# Mutating a nanobody against a ciliate sterol carrier protein 2

The target is a putative sterol carrier protein 2 from Ciliophora.

Target sequence: MALKSEKLFEQMTPFLAEKGKDLVTKIKAVYHFQVMKTKGGEVTTWTIDLKNGNGKVVKGAEGTPDCTFILLDDDVIALANRTLNPQQAFMNGKMKIKGNMSAATKFTPDLLPIMPKL

Starting nanobody, numbered sequentially rather than by an antibody scheme: EVQLVESGGGLVQPGGSLTLSCAASGSNIDILAMAWYRQAPGKKRELVAGIFVNDYKFYMDSVKGRFTISRDNAKNSVYLQMNSLRAEDTAVYYCTAVIKDPDTDKLRHYWGQGTLVTVSS

In silico complex, binder last:
């Protein structure tokens, strides 16, 4: 069964077609999202490249990420719906962060609207 | 073992100020972030403000412009300057930290015991 977040990541392609160049200029980082339906379950990885070109999103682990976010599918949806605060998600363990913290902190609702409300 | 110790709570009048302090103790501490939560009577615990190891600071909307978070890396300490205090700021304030285990690289979440702030005339 497909993850709920798949539609969110697919919707990012047209979003980046419009906003990606500005985001690449501001962010200059490659992100991986490792998403699972249940804790310890099968991991689906998405790559959000905001370092190169006009930005892109692809399913799978492309390149070397500056930062990897690890969280449950339901929590990705909650972040996108703005019912879960990203800083709160990190502080209470719902979202794990590996890699460059400077890159991670650039991923905020005020600077990067890559998780639009669904 | 890591311990978080809060201090600075007390009774203050509306419009007043308090500074909360939290110190992390223990050996081999690799702190990635520290934050303050609060819990008012009958309410759920809520995030207030925090600071990451790279000095990125964040505040919830209810406290932006009134509260300022800062840290002292040499003392593994975080401070919350609370200005223009209101009755709704009355709560037990808890310090929390996300610390990377140097042996396993796993992240551990620690909580202090809390310090009471009462804003009342």
């Amino acid at each position: 069964m497909a993850l709920k977040s798949e539609k969110l990541f697919e919707q990012m392609t047209p979003f980046l077609a419009e906003k990606g160049k500005d985001l690449v200029t501001k962010i200059k980082a490659v992100y991986h999202f490792q998403v699972m339906k249940t804790k310890g379950g099968e991991v689906t990885t998405w790559t959000i490249d905001l370092k190169n070109g006009n930005g892109k999103v692809v399913k799978g682990a492309e390149g070397t990420p500056d930062c990897t976010f690890i969280l449950l599918d339901d929590d990705v949806i909650a972040l996108a719906n703005r019912t879960l605060n990203p800083q709160q998600a990190f502080m209470n363990g719902k979202m794990k962060i590996k890699g460059n913290m400077s890159a991670a902190t650039k991923f905020t609702p005020d600077l990067l609207p890559i998780m639009p409300k669904l | 073992e890591v311990q978080l110790v809060e201090s600075g709570g007390g009774l203050v009048q509306p419009g007043g100020s308090l500074t909360l302090s939290c110190a992390a103790s223990g050996s081999n501490i690799d702190i990635l972030a520290m934050a303050w939560y609060r819990q008012a009577p009958g309410k759920k615990r809520e995030l207030v403000a925090g600071i990451f190891v790279n000095d990125y600071k964040f505040y919830m909307d209810s406290v932006k412009g009134r509260f300022t978070i800062s840290r002292d890396n040499a003392k593994n300490s975080v401070y919350l300057q609370m200005n223009s205090l209101r009755a709704e700021d009355t709560a037990v304030y808890y310090c929390t930290a996300v610390i990377k285990d140097p042996d396993t690289d796993k992240l551990r979440h620690y909580w202090g015991q809390g310090t009471l702030v009462t804003v009342s005339s």

All structures and binding effects described here are computed predictions, and none has been measured.

## Design 1: His109Val

His109Val changes a residue in the nanobody's CDR3 that lies against target Met91 and hydrogen bonds to its backbone. The mutation is predicted to weaken binding greatly, so the starting sequence remains the template. No reliable pose emerges, but a valine side chain cannot make that hydrogen bond, which may be part of the cost.

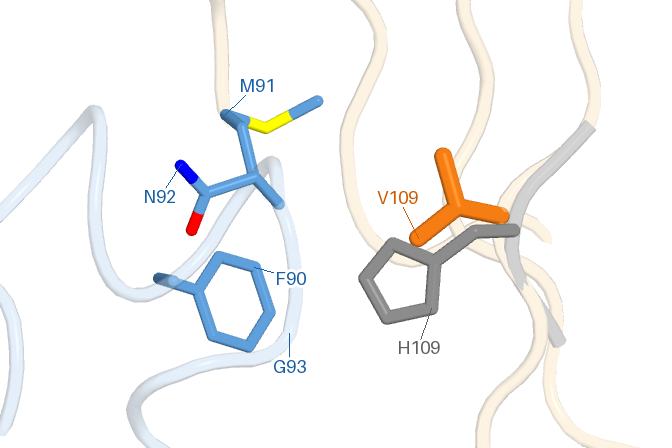
His109Val overlaid on the template's pose near target Phe90, Met91 and Asn92, with the old side chain gray, the new one orange and target residues blue. In every panel, a dashed line is a polar contact in that particular model; the text follows the consensus of the predictions, so the two can differ.

## Design 2: Met34Leu/Phe58Tyr

Met34Leu/Phe58Tyr alters a CDR1 methionine that only grazes target Met91 and a CDR2 phenylalanine that rests on target Gln87. Together they are predicted to weaken binding sharply, and neither is kept. The modelled complex is too uncertain to read, and this pair alone cannot tell us which mutation is responsible.

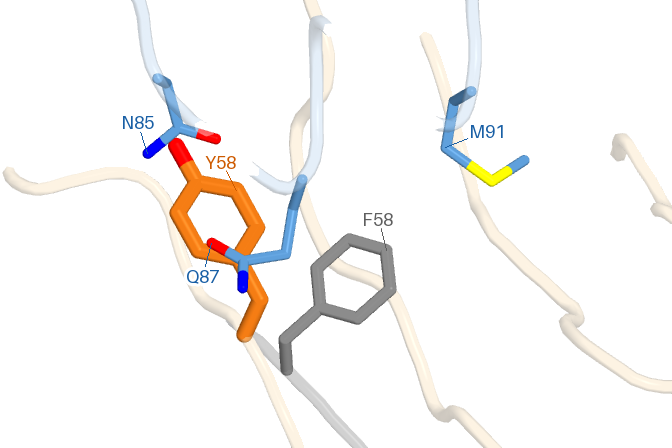
Phe58Tyr beside target Asn85, Gln87 and Met91.

## Design 3: His109Gln

His109Gln puts a flexible amide in place of the ring that packs and hydrogen bonds at target Met91. This is predicted to weaken binding, and histidine stays. Gln109 keeps the backbone bond but loses the packing, while framework Tyr37 trades its Met91 contact for a hydrogen bond to target Asn92. The position probably benefits from both a polar group and a ring, and glutamine supplies only the first.

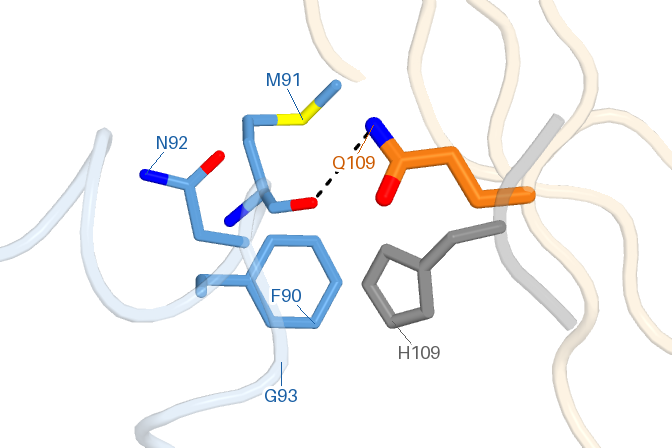
His109Gln with target Phe90, Met91, Asn92 and Gly93.

## Design 4: His109Leu

His109Leu offers target Met91 a hydrophobic neighbor about the size of the histidine. The change is predicted to weaken binding severely and is dropped. There is no trustworthy pose to inspect, but both nonpolar replacements fare worse than glutamine, suggesting that the backbone hydrogen bond matters more than filling the space.

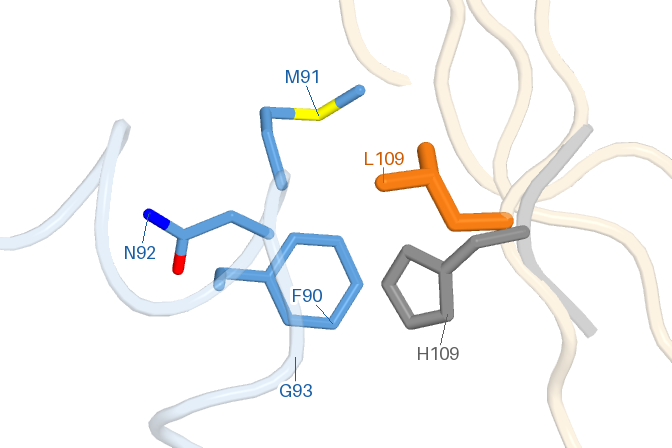
His109Leu overlaid on the template's pose, next to target Phe90, Met91 and Asn92.

## Design 5: Asn54Leu

In CDR2, Asn54Leu replaces an amide that hydrogen bonds to target Thr105 with a similarly shaped hydrocarbon. It is predicted to weaken binding by a wide margin, leaving the template unchanged. The nanobody cannot be placed with confidence, and loss of the bond to Thr105 is a plausible cause.

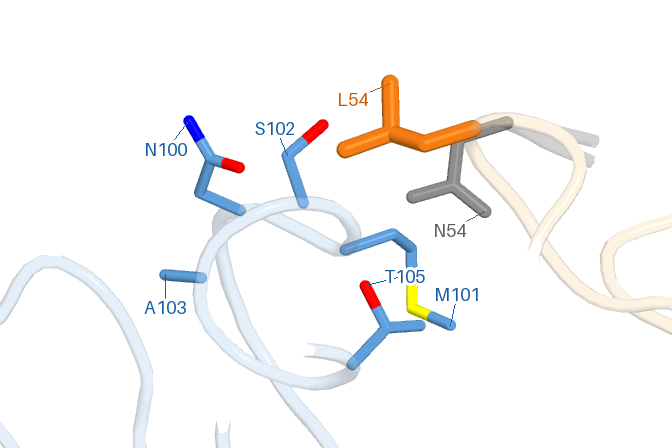
Asn54Leu overlaid on the template's pose, near target Met101, Ser102 and Thr105.

## Design 6: Leu107Glu

Leu107Glu introduces a charge where a CDR3 leucine leans on target Phe90. The mutation is predicted to strengthen binding, and this design becomes the template.

Glu107 still touches Phe90, and now also lies along target Lys96 and hydrogen bonds to the backbone of target Ile97, both in a strand. Elsewhere, nanobody Leu32 gains contact with Phe90, and nanobody Tyr37 bonds to target Asn92. The likely advantage is that glutamate's methylene groups preserve some packing while its tip reaches a backbone partner that leucine cannot use.

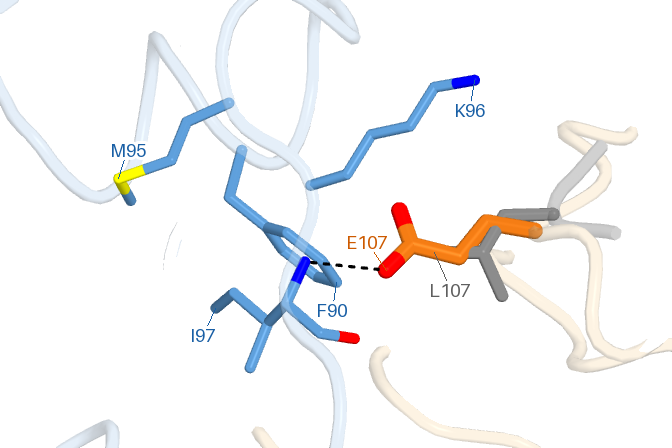
Leu107Glu among target Phe90, Met95, Lys96 and Ile97.

## Design 7: Tyr56Val/Lys100Arg

Tyr56Val/Lys100Arg shrinks a CDR2 residue that sits against target Thr105 and swaps a CDR3 lysine that has no steady target contact. The pair is predicted to strengthen binding, and both mutations join the template. Val56 still meets Thr105, so that contact evidently needs no aromatic ring. Arg100 just brushes target Ile97, Lys98 and Gly99. These small differences do not clearly explain the gain, and neither mutation can be credited alone.

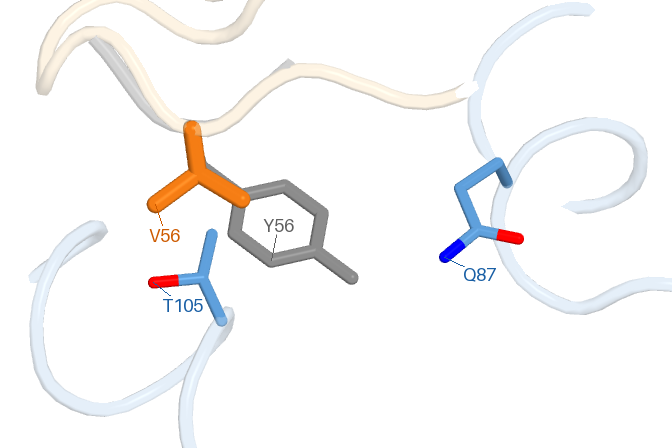
Tyr56Val with target Gln87 and Thr105.

## Design 8: Leu32Thr/Phe58Ile

Leu32Thr/Phe58Ile puts beta-branched residues at two contacts: CDR1 Leu32 touches target Phe90, and CDR2 Phe58 touches target Gln87 and Met91 in this template. The combination is predicted to weaken binding heavily and is discarded. It yields no dependable pose. Both replacements reduce nonpolar surface, so lost packing at either site could be to blame.

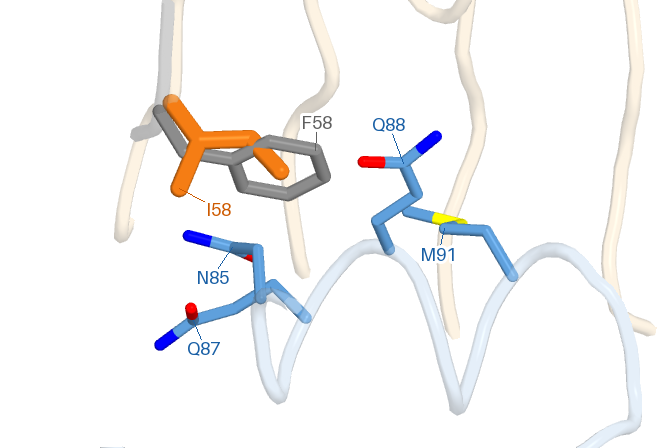
Phe58Ile near target Gln87, Gln88 and Met91.

## Design 9: Val98Ile

Val98Ile adds one carbon to a CDR3 side chain nestled against target Phe90 and Met91. The addition is predicted to weaken binding, so valine is retained. Ile98 reaches the same two residues, but nanobody Glu107 loses its packing against target Lys96. Perhaps the space is already filled, and extra bulk nudges the loop out of position.

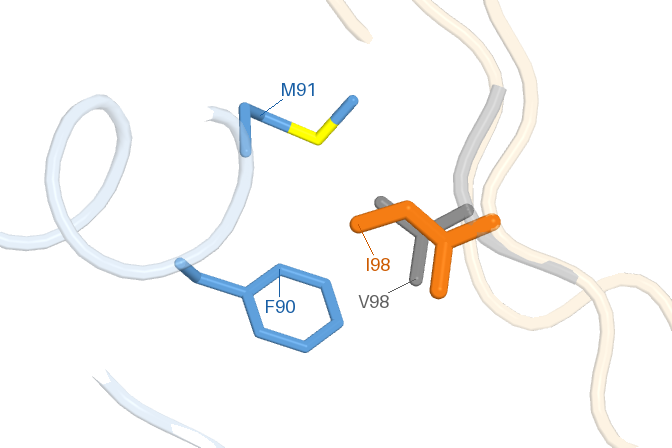
Val98Ile beside target Phe90 and Met91.

## Design 10: Asn54Leu/Phe58Ser

Asn54Leu/Phe58Ser changes the CDR2 amide bonded to target Thr105 and the ring lying over target Gln87 and Met91. This design is predicted to weaken binding greatly, and the template stands. No convincing arrangement of the complex is found. Asn54Leu was already very costly alone, so the serine's share is unknown.

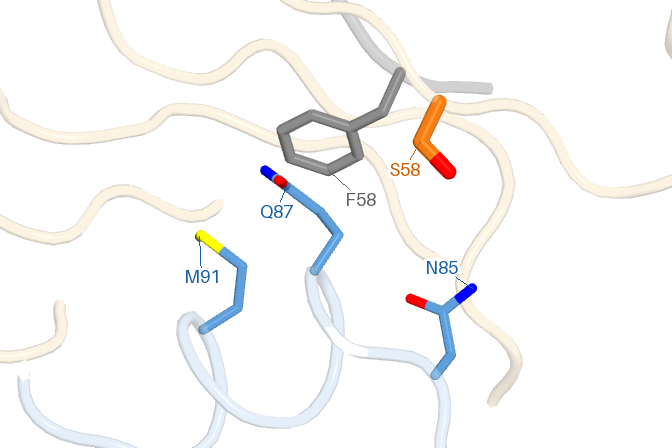
Phe58Ser with target Asn85, Gln87 and Met91.

## Design 11: Glu107Gln

Glu107Gln neutralizes the CDR3 side chain that runs along target Lys96 and bonds to the backbone of target Ile97. Predicted binding is essentially unchanged, and the template keeps glutamate. Gln107 holds the backbone bond without the Lys96 packing. This suggests that the earlier gain over leucine owes more to the hydrogen bond than to the negative charge.

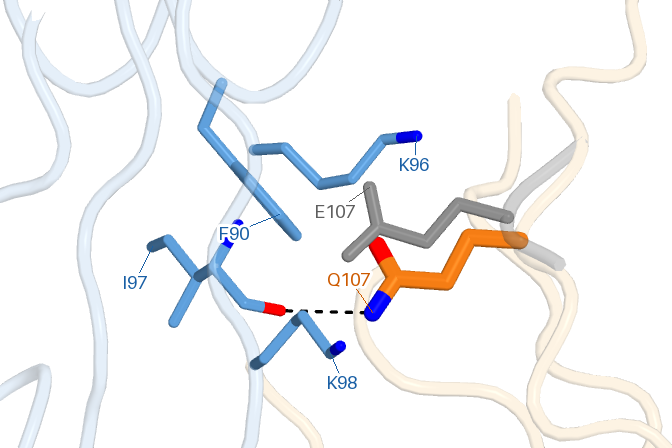
Glu107Gln near target Phe90, Lys96, Ile97 and Lys98.

## Design 12: Ala35Gly/Val56Leu

Ala35Gly/Val56Leu removes a CDR1 methyl group that touches target Met91 and lengthens the CDR2 residue on target Thr105. The two are predicted to weaken binding substantially, and neither is carried forward.

Leu56 still contacts Thr105, but Gly35 scarcely reaches Met91. Nanobody Tyr37 also loses Met91, and the hydrogen bond from nanobody His109 moves from the Met91 backbone to that of target Phe90. New contacts, from nanobody Arg100 to the target Gly99 backbone and from nanobody Glu107 to target Ile97, do not compensate. A looser fit around Met91 is a reasonable explanation, though the two mutations are not separated.

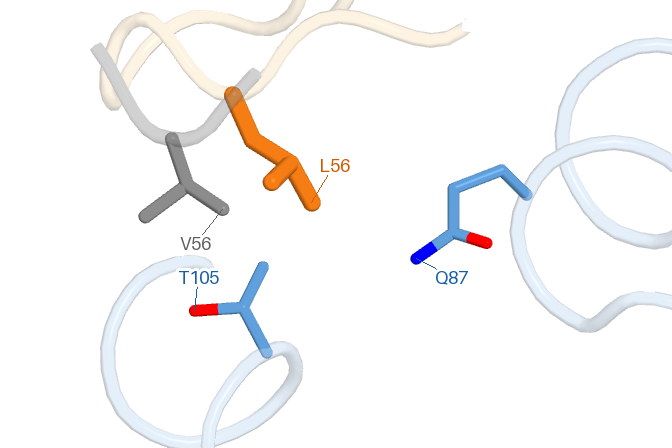
Val56Leu beside target Gln87 and Thr105.

## Design 13: Phe52Tyr

Phe52Tyr adds a hydroxyl to the CDR2 ring that contacts target Gln87, Phe90, Met101 and Thr105. It is predicted to strengthen binding and enters the template. Tyr52 keeps the last three contacts, gives up Gln87 and shows no new hydrogen bond to the target, so the contacts leave the improvement unexplained.

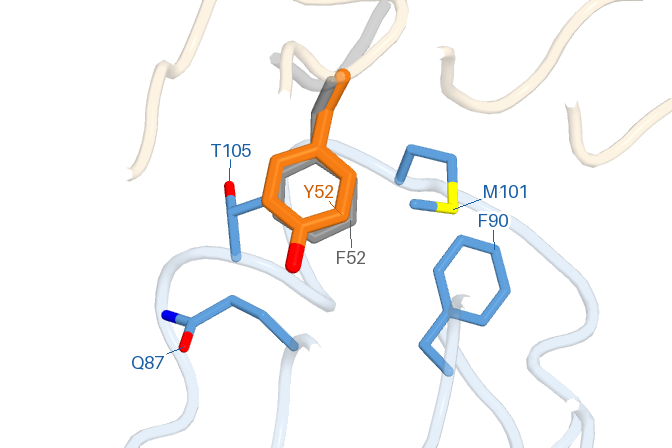
Phe52Tyr among target Gln87, Phe90, Met101 and Thr105.

## Design 14: Tyr52Ile

Tyr52Ile substitutes a branched aliphatic side chain for the ring spanning target Phe90, Met101 and Thr105. The substitution is predicted to weaken binding sharply, and tyrosine stays. Ile52 reaches only Thr105, and nanobody Ala33 loses Phe90, although nanobody His109 picks up packing against target Met91 and Asn92. A broad, flat ring seems necessary to bridge this patch.

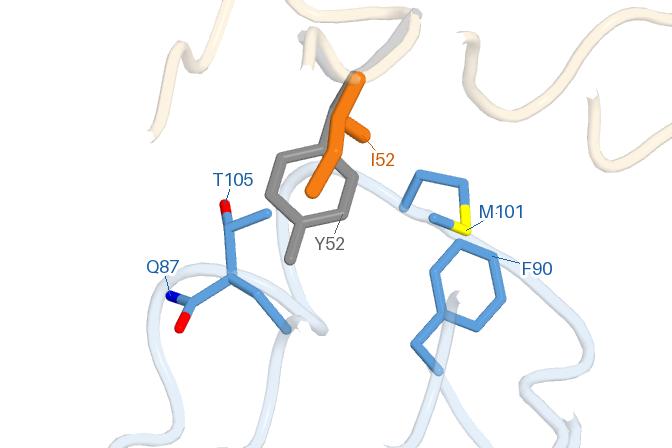
Tyr52Ile with target Gln87, Phe90, Met101 and Thr105.

## Design 15: Phe58Tyr

Phe58Tyr, now on its own, adds a hydroxyl to the CDR2 ring resting on target Gln87. The mutation is predicted to weaken binding greatly and is not adopted. Tyr58 still meets Gln87, while nanobody Ala33 loses contact with target Phe90. The hydroxyl may shift how the nanobody sits, but the contacts hardly explain so large a penalty. This mutation may also have been enough to account for design 2.

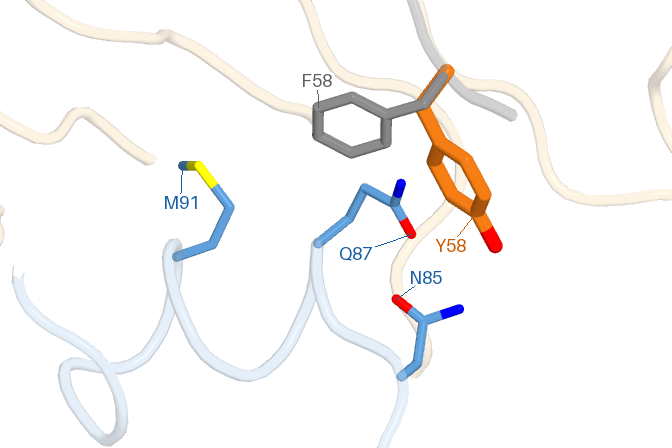
Phe58Tyr near target Asn85, Gln87 and Met91.

## Design 16: Tyr52Arg

Tyr52Arg places a long, positively charged side chain where the CDR2 ring covers target Phe90, Met101 and Thr105. This is predicted to weaken binding severely, so the template is retained. No credible pose results. Arginine probably suits this largely nonpolar patch poorly and, like isoleucine, cannot reproduce the ring's packing.

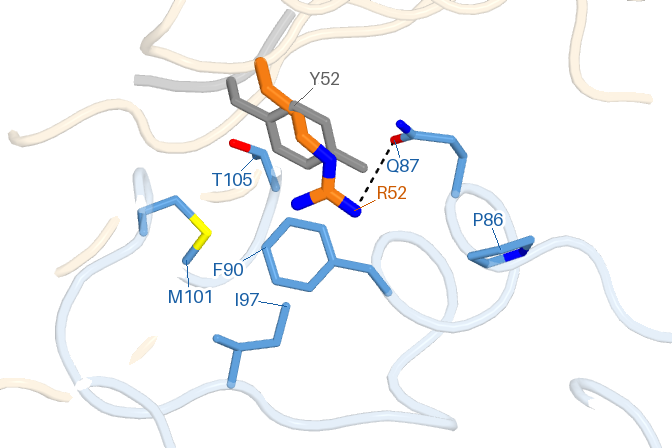
Tyr52Arg among target Gln87, Phe90, Ile97, Met101 and Thr105.

## The best design and what the target favors

The best sequence is that of design 13: EVQLVESGGGLVQPGGSLTLSCAASGSNIDILAMAWYRQAPGKKRELVAGIYVNDVKFYMDSVKGRFTISRDNAKNSVYLQMNSLRAEDTAVYYCTAVIRDPDTDKERHYWGQGTLVTVSS

It carries Phe52Tyr/Tyr56Val/Lys100Arg/Leu107Glu. Together these mutations are predicted to strengthen binding greatly over the starting nanobody, and the interface is modelled with confidence.

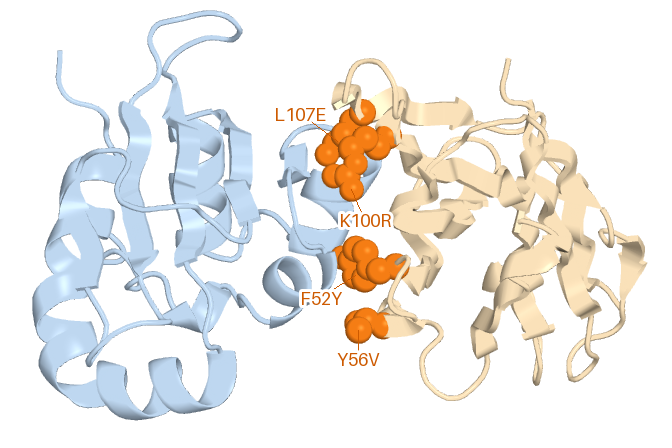
The whole final complex, with the target pale blue, the nanobody pale orange and side chains that differ from the start as orange spheres.

The predictions favor a close nonpolar fit around target Phe90 and Met91, which sit in a helix. Nanobody Leu32, Ala33, Ala35, Tyr37 and Val98 supply it, with valine preferred to the larger isoleucine at 98. An aromatic ring at nanobody position 52, best as tyrosine among those tried, links target Phe90 to Met101 and Thr105. At position 58, against target Gln87, the preference is reversed and phenylalanine is favored. Nanobody Leu47, Val53 and Val56 add further packing, though their individual contributions are untested, as is that of Arg100.

Around this core, the predictions favor side chains that can hydrogen bond: nanobody His109 to the target Met91 backbone, Asn54 to target Thr105, and glutamate or glutamine at 107 to the target Ile97 backbone. They argue against aliphatic replacements at 54 or 109, losing the ring at 52, adding a hydroxyl at 58, and changes that loosen the fit around target Met91.